# Substitutions in a nanobody against an actinomycete response regulator

The target was a response regulator transcription factor from Actinomycetes.

Target sequence: METAERLDARPLLAALRDLGTRARLDPGRRTSAPTGPFGSLTAREREVLKLVAEGRNNREIAAALFISPKTASVHVSNILAKLNVTSRTQAAALAHREGL

Starting nanobody, numbered sequentially like the target: EVQLVESGGRLVRTGGSLRLSCAASGFTSSNGQLGWFRQAPGKEREVVAAIFTSDGSTWHADFVKGRFTISRDNAKNTVYLQMNSLKPEDTAVYYCAAGEDLDDSGLTTKTYWGQGTQVTVSS

Co-folded model of the target and the binder:
């Protein structure tokens, strides 16, 4: 697999190791999955956040993911807490800014 | 136990109409939904429409709005999908599904599936 390239600069290797420590990631990982504001969200929570950003209410989210409206509401509440925002509007704005 | 039995799938021409039925015996949740999914060859299963058991309100996916209508006969515990203005891209196996919460937390849910009924829309 010849696409597994390496950067030869020792300062770069130290920076990558330092970044991995701050992000609680293994050293030496490629940059294909940056740690963004959504790194604390589960895969299901990211799906829910996308629907929130589209303007869907909890019943629409529940139907799209085939979960109960109560479950959708719990996911939305957990997302707000994890993103340290206080409203669906703030969460939607963040998702739009970061390209979710 | 919950059993979902679909019927009504068949071959229809483009522009035609078809009504699917699903008998949902044993499903009594007041905080859940009944609905329809479809899976076309080579594609993932996708939700088409749903009815919430708490208040009977409905939801339809954007790709079927204005063409498909979900409804429920509560006395018979049967859900229907009226499909109008059918297109070749509606060709799929259609599955009836029932979903419910398993506890009061809202974090644990269960989905029950029917066996599916084939709808084929010819040009």
């Amino acid at each position: 697999m010849e696409t597994a390239e390496r950067l030869d600069a020792r300062p770069l290797l130290a920076a990558l190791r330092d970044l991995g420590t701050r992000a609680r990631l293994d050293p030496g990982r490629r940059t294909s999955a940056p740690t963004g504001p959504f790194g604390s969200l589960t895969a299901r929570e990211r799906e829910v956040l996308k629907l929130v950003a589209e303007g869907r209410n909890n019943r629409e989210i529940a139907a799209a993911l085939f979960i109960s409206p109560k479950t959708a509401s719990v996911h939305v509440s957990n997302i707000l807490a994890k993103l340290n925002v206080t409203s669906r509007t703030q969460a939607a704005a963040l998702a739009h800014r970061e390209g979710l | 136990e919950v059993q979902l039995v679909e019927s009504g799938g068949r071959l229809v021409r483009t522009g035609g109409s078809l009504r699917l039925s699903c008998a949902a015996s044993g499903f009594t949740s007041s905080n859940g939904q009944l609905g329809w999914f479809r899976q076309a060859p080579g594609k993932e299963r996708e939700v088409v429409a749903a009815i919430f058991t708490s208040d009977g309100s409905t939801w339809h996916a954007d790709f079927v709005k204005g063409r498909f209508t979900i409804s429920r006969d509560n006395a018979k515990n049967t859900v229907y999908l009226q499909m109008n203005s059918l297109k070749p891209e509606d060709t799929a196996v259609y599955y009836c599904a029932a979903g419910e919460d398993l506890d009061d937390s809202g974090l644990t849910t269960k989905t029950y599936w029917g066996q599916g009924t084939q709808v084929t829309v010819s040009s």

Nothing here was measured; every structure and every outcome is a computed prediction.

## Step 1: p.Gln33Glu

The starting design served as the first parent. Its Gln33, in CDR1, lay against target Phe66 and hydrogen-bonded to the backbone of target Ala62 and Ile67. With glutamate there, the predicted grip on the target was far looser than before.

No reliable pose emerged. Glutamine's amide can donate hydrogen bonds to backbone carbonyls, whereas glutamate's carboxylate cannot, so the substitution probably left an unpartnered charge in the interface.

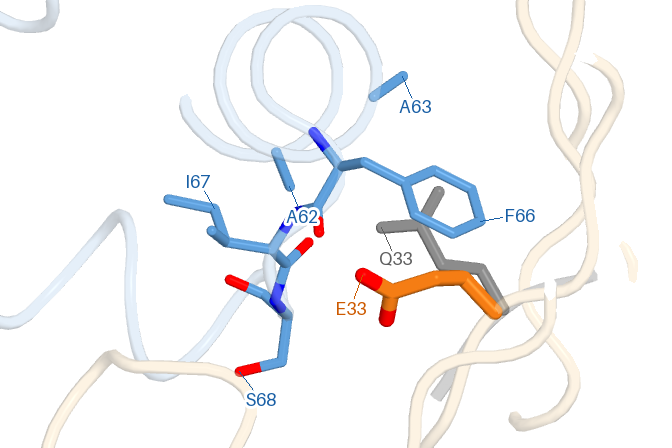
The p.Gln33Glu site, with the old side chain in gray, the new one in orange and target residues, including Ala62, Phe66 and Ile67, in blue. In every panel, a dashed line is a polar contact in that particular model; a bond that most other predictions lack is treated as absent in the text.

## Step 2: p.Gln33Glu/p.Ser57Arg

The same glutamate was paired with arginine in place of CDR2 Ser57, which had hydrogen-bonded to target Arg59. Computed target engagement was greatly reduced relative to the parent.

The variant could not be placed with confidence. Two neighbouring arginines may repel each other, but p.Gln33Glu had caused a large loss alone, so the cost of the second substitution remained unknown.

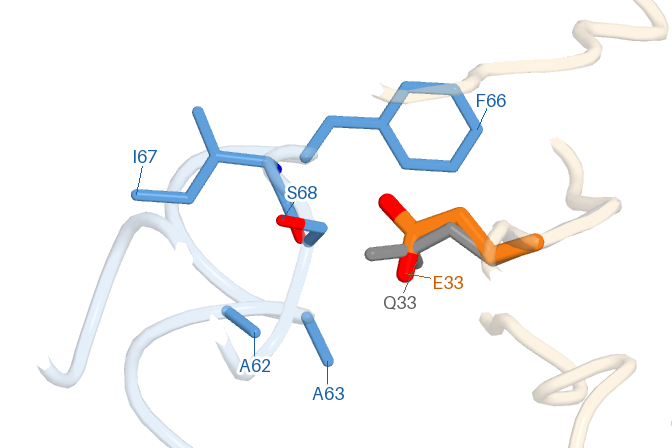
The p.Gln33Glu substitution beside target Ala62, Phe66 and Ile67.

## Step 3: p.Asp55Trp/p.Leu107Met

In the parent, CDR2 Asp55 formed a salt bridge with target Arg59, and CDR3 Leu107 rested on target Val74. In prediction, the mutant carrying tryptophan and methionine at these sites looked like a step backward.

Its contacts were uncertain. Tryptophan cannot replace aspartate's charge, making the missing salt bridge a plausible cause, although methionine may have contributed.

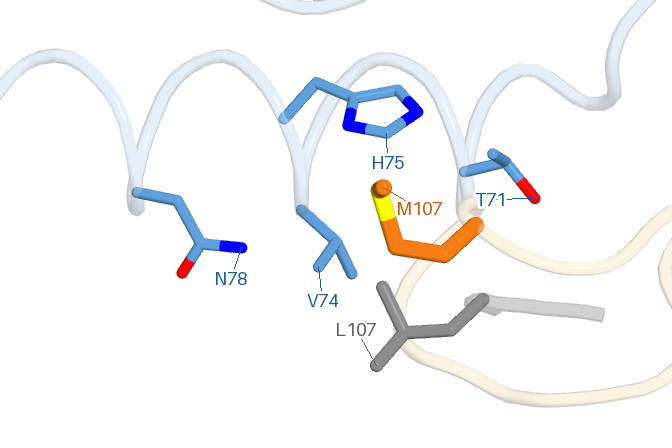
The p.Leu107Met substitution near target Thr71, Val74, His75 and Asn78.

## Step 4: p.Thr108His

Histidine replaced Thr108, a CDR3 residue with no consistent contact with the target. The variant was predicted to outperform the parent as a binder, and it became the new parent.

His108 made no lasting contact either, so the contacts did not explain the gain. An indirect effect on the loop's shape was one possibility.

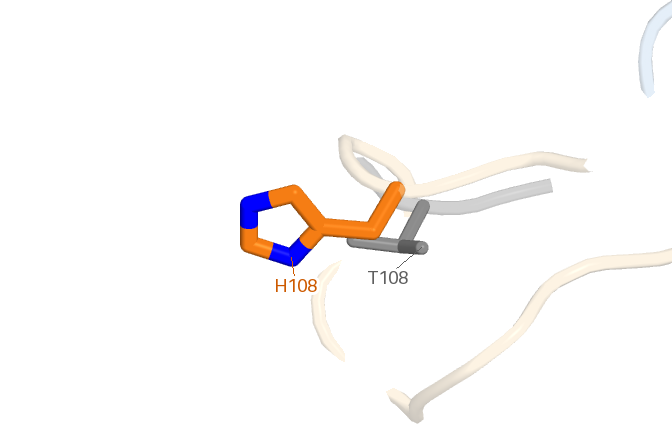
The p.Thr108His site, with no target residue near enough to be drawn.

## Step 5: p.Gln33Asn/p.Phe52Ser

Both substitutions made side chains smaller. In the His108 parent, Gln33 leaned on target Phe66 and Ile67, while Phe52 in CDR2 covered target Arg59, Ala62, Ala63 and Pro69. Modelled binding strength seemed lower than for the parent.

There was no dependable pose to inspect. Asparagine has less reach than glutamine, and serine offers little of an aromatic ring's surface, so either could have loosened the packing.

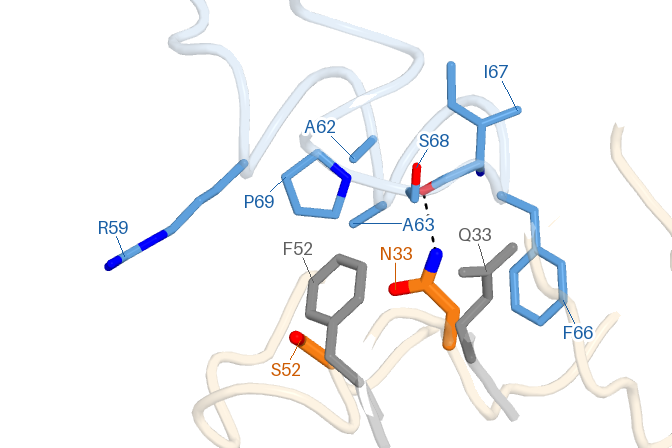
The p.Gln33Asn/p.Phe52Ser pair with target Arg59, Ala62, Phe66, Ile67 and Pro69.

## Step 6: p.Asp104Gly/p.Ser105Ala

Two CDR3 neighbours changed together. Asp104 had made a backbone hydrogen bond to target Lys70, and Ser105 had only grazed target Lys70 and Val74. The prediction read as a probable loss in affinity, and the parent stayed.

The binding geometry was unresolved. Glycine can still form backbone hydrogen bonds, but its flexibility may have unsettled the loop. Removing a negative charge near a lysine, or the serine hydroxyl, could also have mattered.

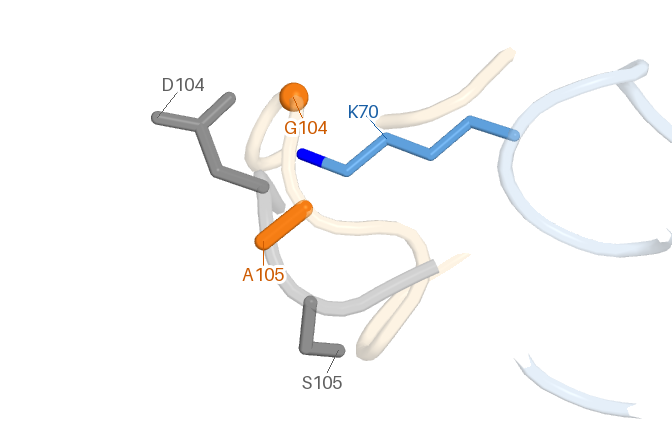
The p.Asp104Gly/p.Ser105Ala pair beside target Lys70.

## Step 7: p.Ala50Ser/p.Asp104Phe

CDR2 Ala50, which touched target Phe66, became serine, while Asp104, with its backbone bond to target Lys70, became phenylalanine. This variant's computed hold on the target was much weaker than the parent's.

No trustworthy pose was found. A hydroxyl may have been unwelcome against the target's aromatic ring, or CDR3 may have needed its aspartate. Both variants lacking Asp104 fared poorly, but neither changed it alone.

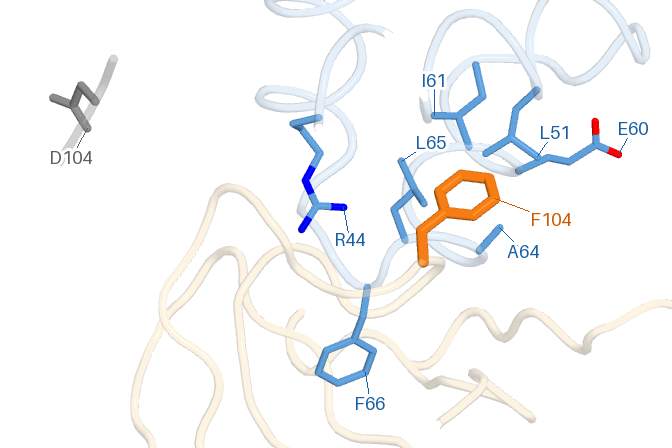
The p.Asp104Phe substitution, drawn with target residues including Arg44, Leu51, Ile61 and Leu65.

## Step 8: p.Leu34Val

Leu34 in CDR1, which only brushed target Phe66, was shortened to valine. The predicted effect was reduced target engagement, so leucine was kept.

Val34 brushed the same ring, and binder Asp104 even gained a salt bridge with target Lys70. These contacts did not account for the loss, a reminder that an added salt bridge need not mean a better design.

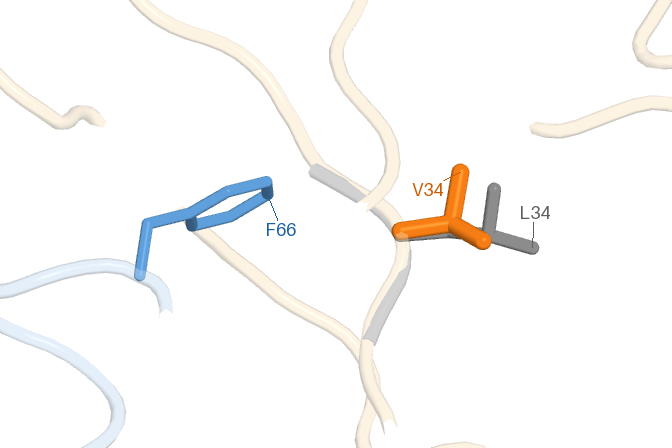
The p.Leu34Val substitution next to target Phe66.

## Step 9: p.Phe52Asn/p.Leu107Asp

Polar residues replaced two hydrophobic ones: Phe52, which lay across target Arg59, Ala62, Ala63 and Pro69, and Leu107, now only in glancing contact with target Val74. As modelled, the mutant looked like a major setback.

It had no well-defined pose. As with serine earlier, removing the ring at binder position 52 probably sacrificed packing, though the new charge at 107 could have shared the blame.

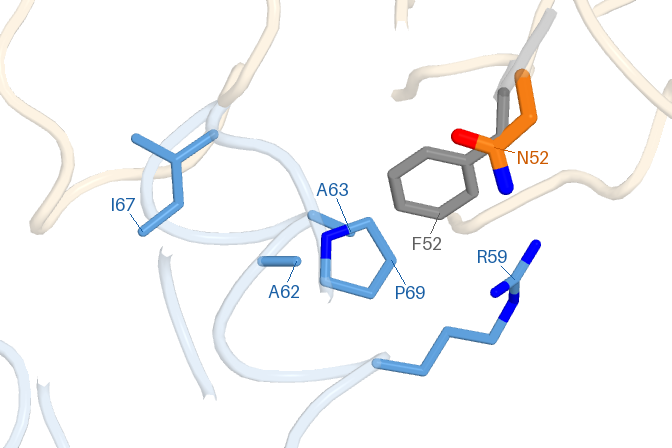
The p.Phe52Asn substitution among target Arg59, Ala62, Ala63 and Pro69.

## Step 10: p.Gly99Leu/p.Leu107Ile

In CDR3, Gly99 became leucine and Leu107 became isoleucine. The old residues had merely skimmed target Phe66 and Val74, respectively. The variant was expected to outperform the parent by a wide margin, and both substitutions were carried forward alongside His108.

Leu99 nestled against target Phe66, Ile67 and Ser68, Ile107 lay along target Lys70, and binder Gly106 gained a backbone hydrogen bond to target Ser68. Meanwhile, binder Asp101 lost its hydrogen bonds to target Ser68 and Thr71, and binder Phe52 lost contact with target Ala62. Filling the space beside glycine plausibly outweighed those losses, but neither substitution was tested alone.

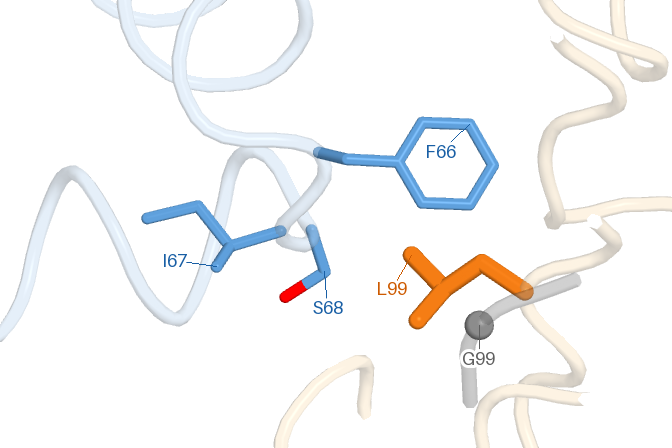
The p.Gly99Leu substitution with target Phe66, Ile67 and Ser68.

## Step 11: p.Leu34Met/p.Thr111Ile

Both positions bordered target Phe66, with CDR1 Leu34 touching it lightly and CDR3 Thr111 pressing against it. With methionine and isoleucine in their places, predicted binding strength seemed level with the parent, which was retained.

Each new residue kept its predecessor's contact, while binder Leu99 slipped away from target Ser68. The pair apparently added no useful packing around the ring.

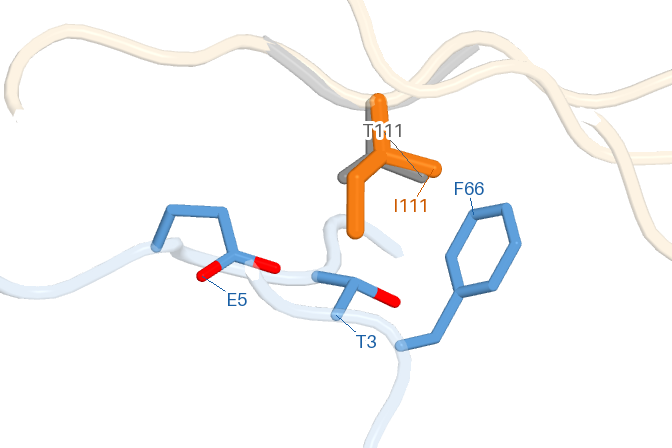
The p.Thr111Ile substitution with target Thr3, Glu5 and Phe66.

## Step 12: p.Ser57Pro

Proline replaced Ser57, the CDR2 residue hydrogen-bonded to target Arg59. The computed result pointed to a likely loss in affinity.

Pro57 scarcely reached that arginine. Binder Asp55 also lost its salt bridge to it, and binder Gly106 lost its backbone bond to target Thr71. Proline lacks a hydroxyl and restricts the backbone, so it probably both removed a bond and disturbed the loop.

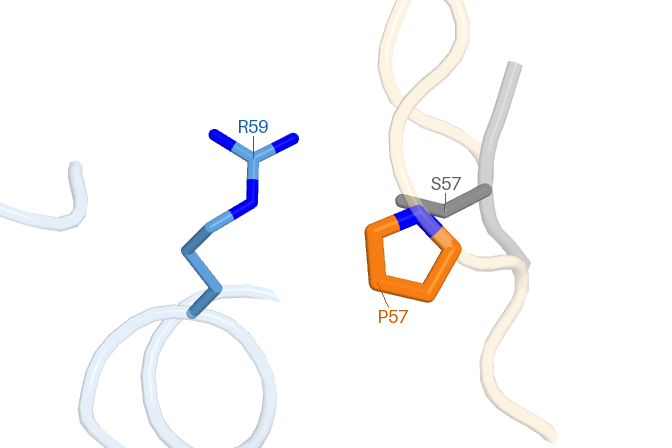
The p.Ser57Pro substitution beside target Arg59.

## Step 13: p.Leu99Arg

CDR3 Leu99, seated against target Phe66, Ile67 and Ser68, became arginine. The modelled grip was no tighter or looser than before, and the parent kept leucine.

Arg99 covered the same residues. Binder Gln33 regained a hydrogen bond to the backbone of target Ala62, while binder Gly106 lost its bond to target Thr71. Arginine's aliphatic stem probably stood in for leucine, suggesting that reach and packing mattered more here than charge.

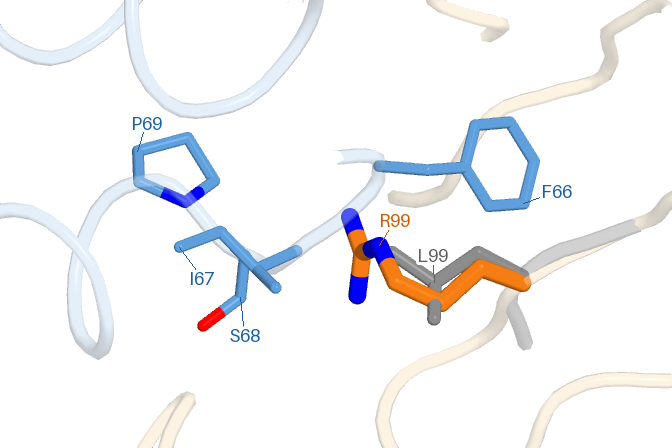
The p.Leu99Arg substitution with target Phe66, Ile67, Ser68 and Pro69.

## Step 14: p.Phe52Tyr/p.Asp55Phe

In CDR2, tyrosine replaced Phe52, which contacted target Arg59, Ala63 and Pro69, and phenylalanine replaced Asp55, that arginine's salt-bridge partner. Predicted target engagement fell sharply relative to the parent.

New contacts could not be assigned reliably. As in step 3, an aromatic residue at 55 removed the countercharge, a likely cost. The tyrosine hydroxyl may also have fitted poorly.

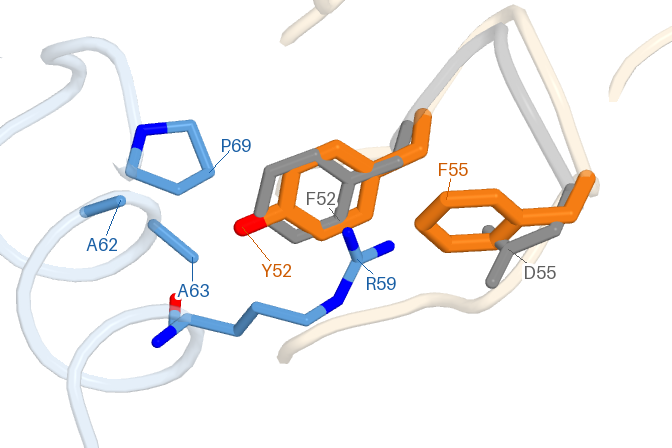
The p.Phe52Tyr/p.Asp55Phe pair near target Arg59, Ala62, Ala63 and Pro69.

## Step 15: p.Ala97Leu/p.Leu99Thr

This step enlarged CDR3 Ala97, which abutted target Phe66, and shortened Leu99, which spanned target Phe66, Ile67 and Ser68. By prediction, the mutant looked like a far poorer binder than the parent.

No convincing pose resulted. Leucine at 97 may have crowded the target's ring, while the shorter, more polar threonine may have given up packing at 99. The two effects could not be separated.

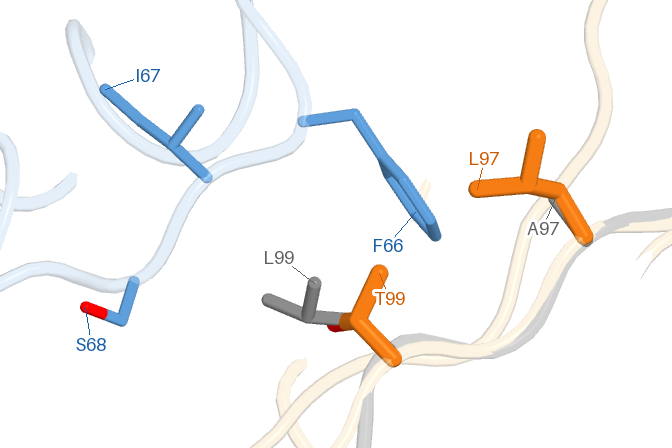
The p.Ala97Leu/p.Leu99Thr pair with target Phe66, Ile67 and Ser68.

## Step 16: p.Gly35Trp

Gly35 in CDR1, in marginal contact with target Phe66, became tryptophan. The parent was predicted to remain by far the better binder.

The variant's placement was uncertain. Glycine probably left room for the target's ring, room that tryptophan would have taken up. Positions 35 and 99 both began as glycines near that ring, so light contact alone was a poor guide to where bulk would fit.

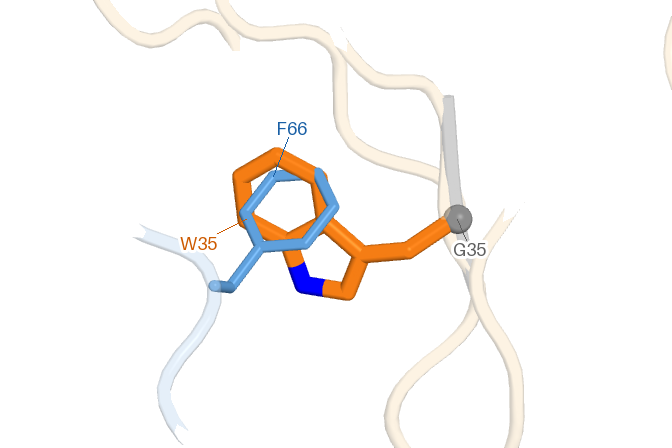
The p.Gly35Trp substitution beside target Phe66.

## The resulting design: p.Gly99Leu/p.Leu107Ile/p.Thr108His

The best design overall was the parent established in step 10. It was predicted to bind far better than the starting nanobody, with moderate confidence in its modelled interface.

Final sequence: EVQLVESGGRLVRTGGSLRLSCAASGFTSSNGQLGWFRQAPGKEREVVAAIFTSDGSTWHADFVKGRFTISRDNAKNTVYLQMNSLKPEDTAVYYCAALEDLDDSGIHTKTYWGQGTQVTVSS

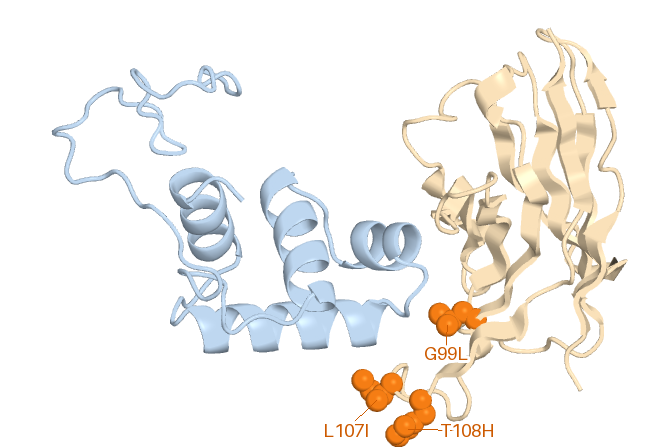
The whole complex, with the target in pale blue, the binder in pale orange and the p.Gly99Leu/p.Leu107Ile/p.Thr108His side chains as orange spheres.

## What this target wants from a binder

The predictions favored a snug, largely nonpolar pocket for target Phe66, formed by binder Gln33, Phe37, Ala50, Ala97, Leu99 and Thr111, with framework Val47 and CDR2 Trp59 covering the adjacent target helix. Position 33 did best with glutamine's neutral amide, which reached the target backbone. Position 99 suited a side chain with hydrocarbon reach, either leucine or arginine.

Around target Arg59, the favored binder arrangement was a phenyl ring at 52, a negative charge at 55 and a small hydrogen-bonding residue at 57. In CDR3, it included backbone bonds from Gly106, isoleucine at 107 against target Lys70, and histidine at 108, whose benefit was unexplained.

Single substitutions argued against glutamate at 33, valine at 34, tryptophan at 35 and proline at 57. Paired substitutions argued, less directly, against removing Phe52, Asp55 or Asp104, making Ala50 polar or enlarging Ala97.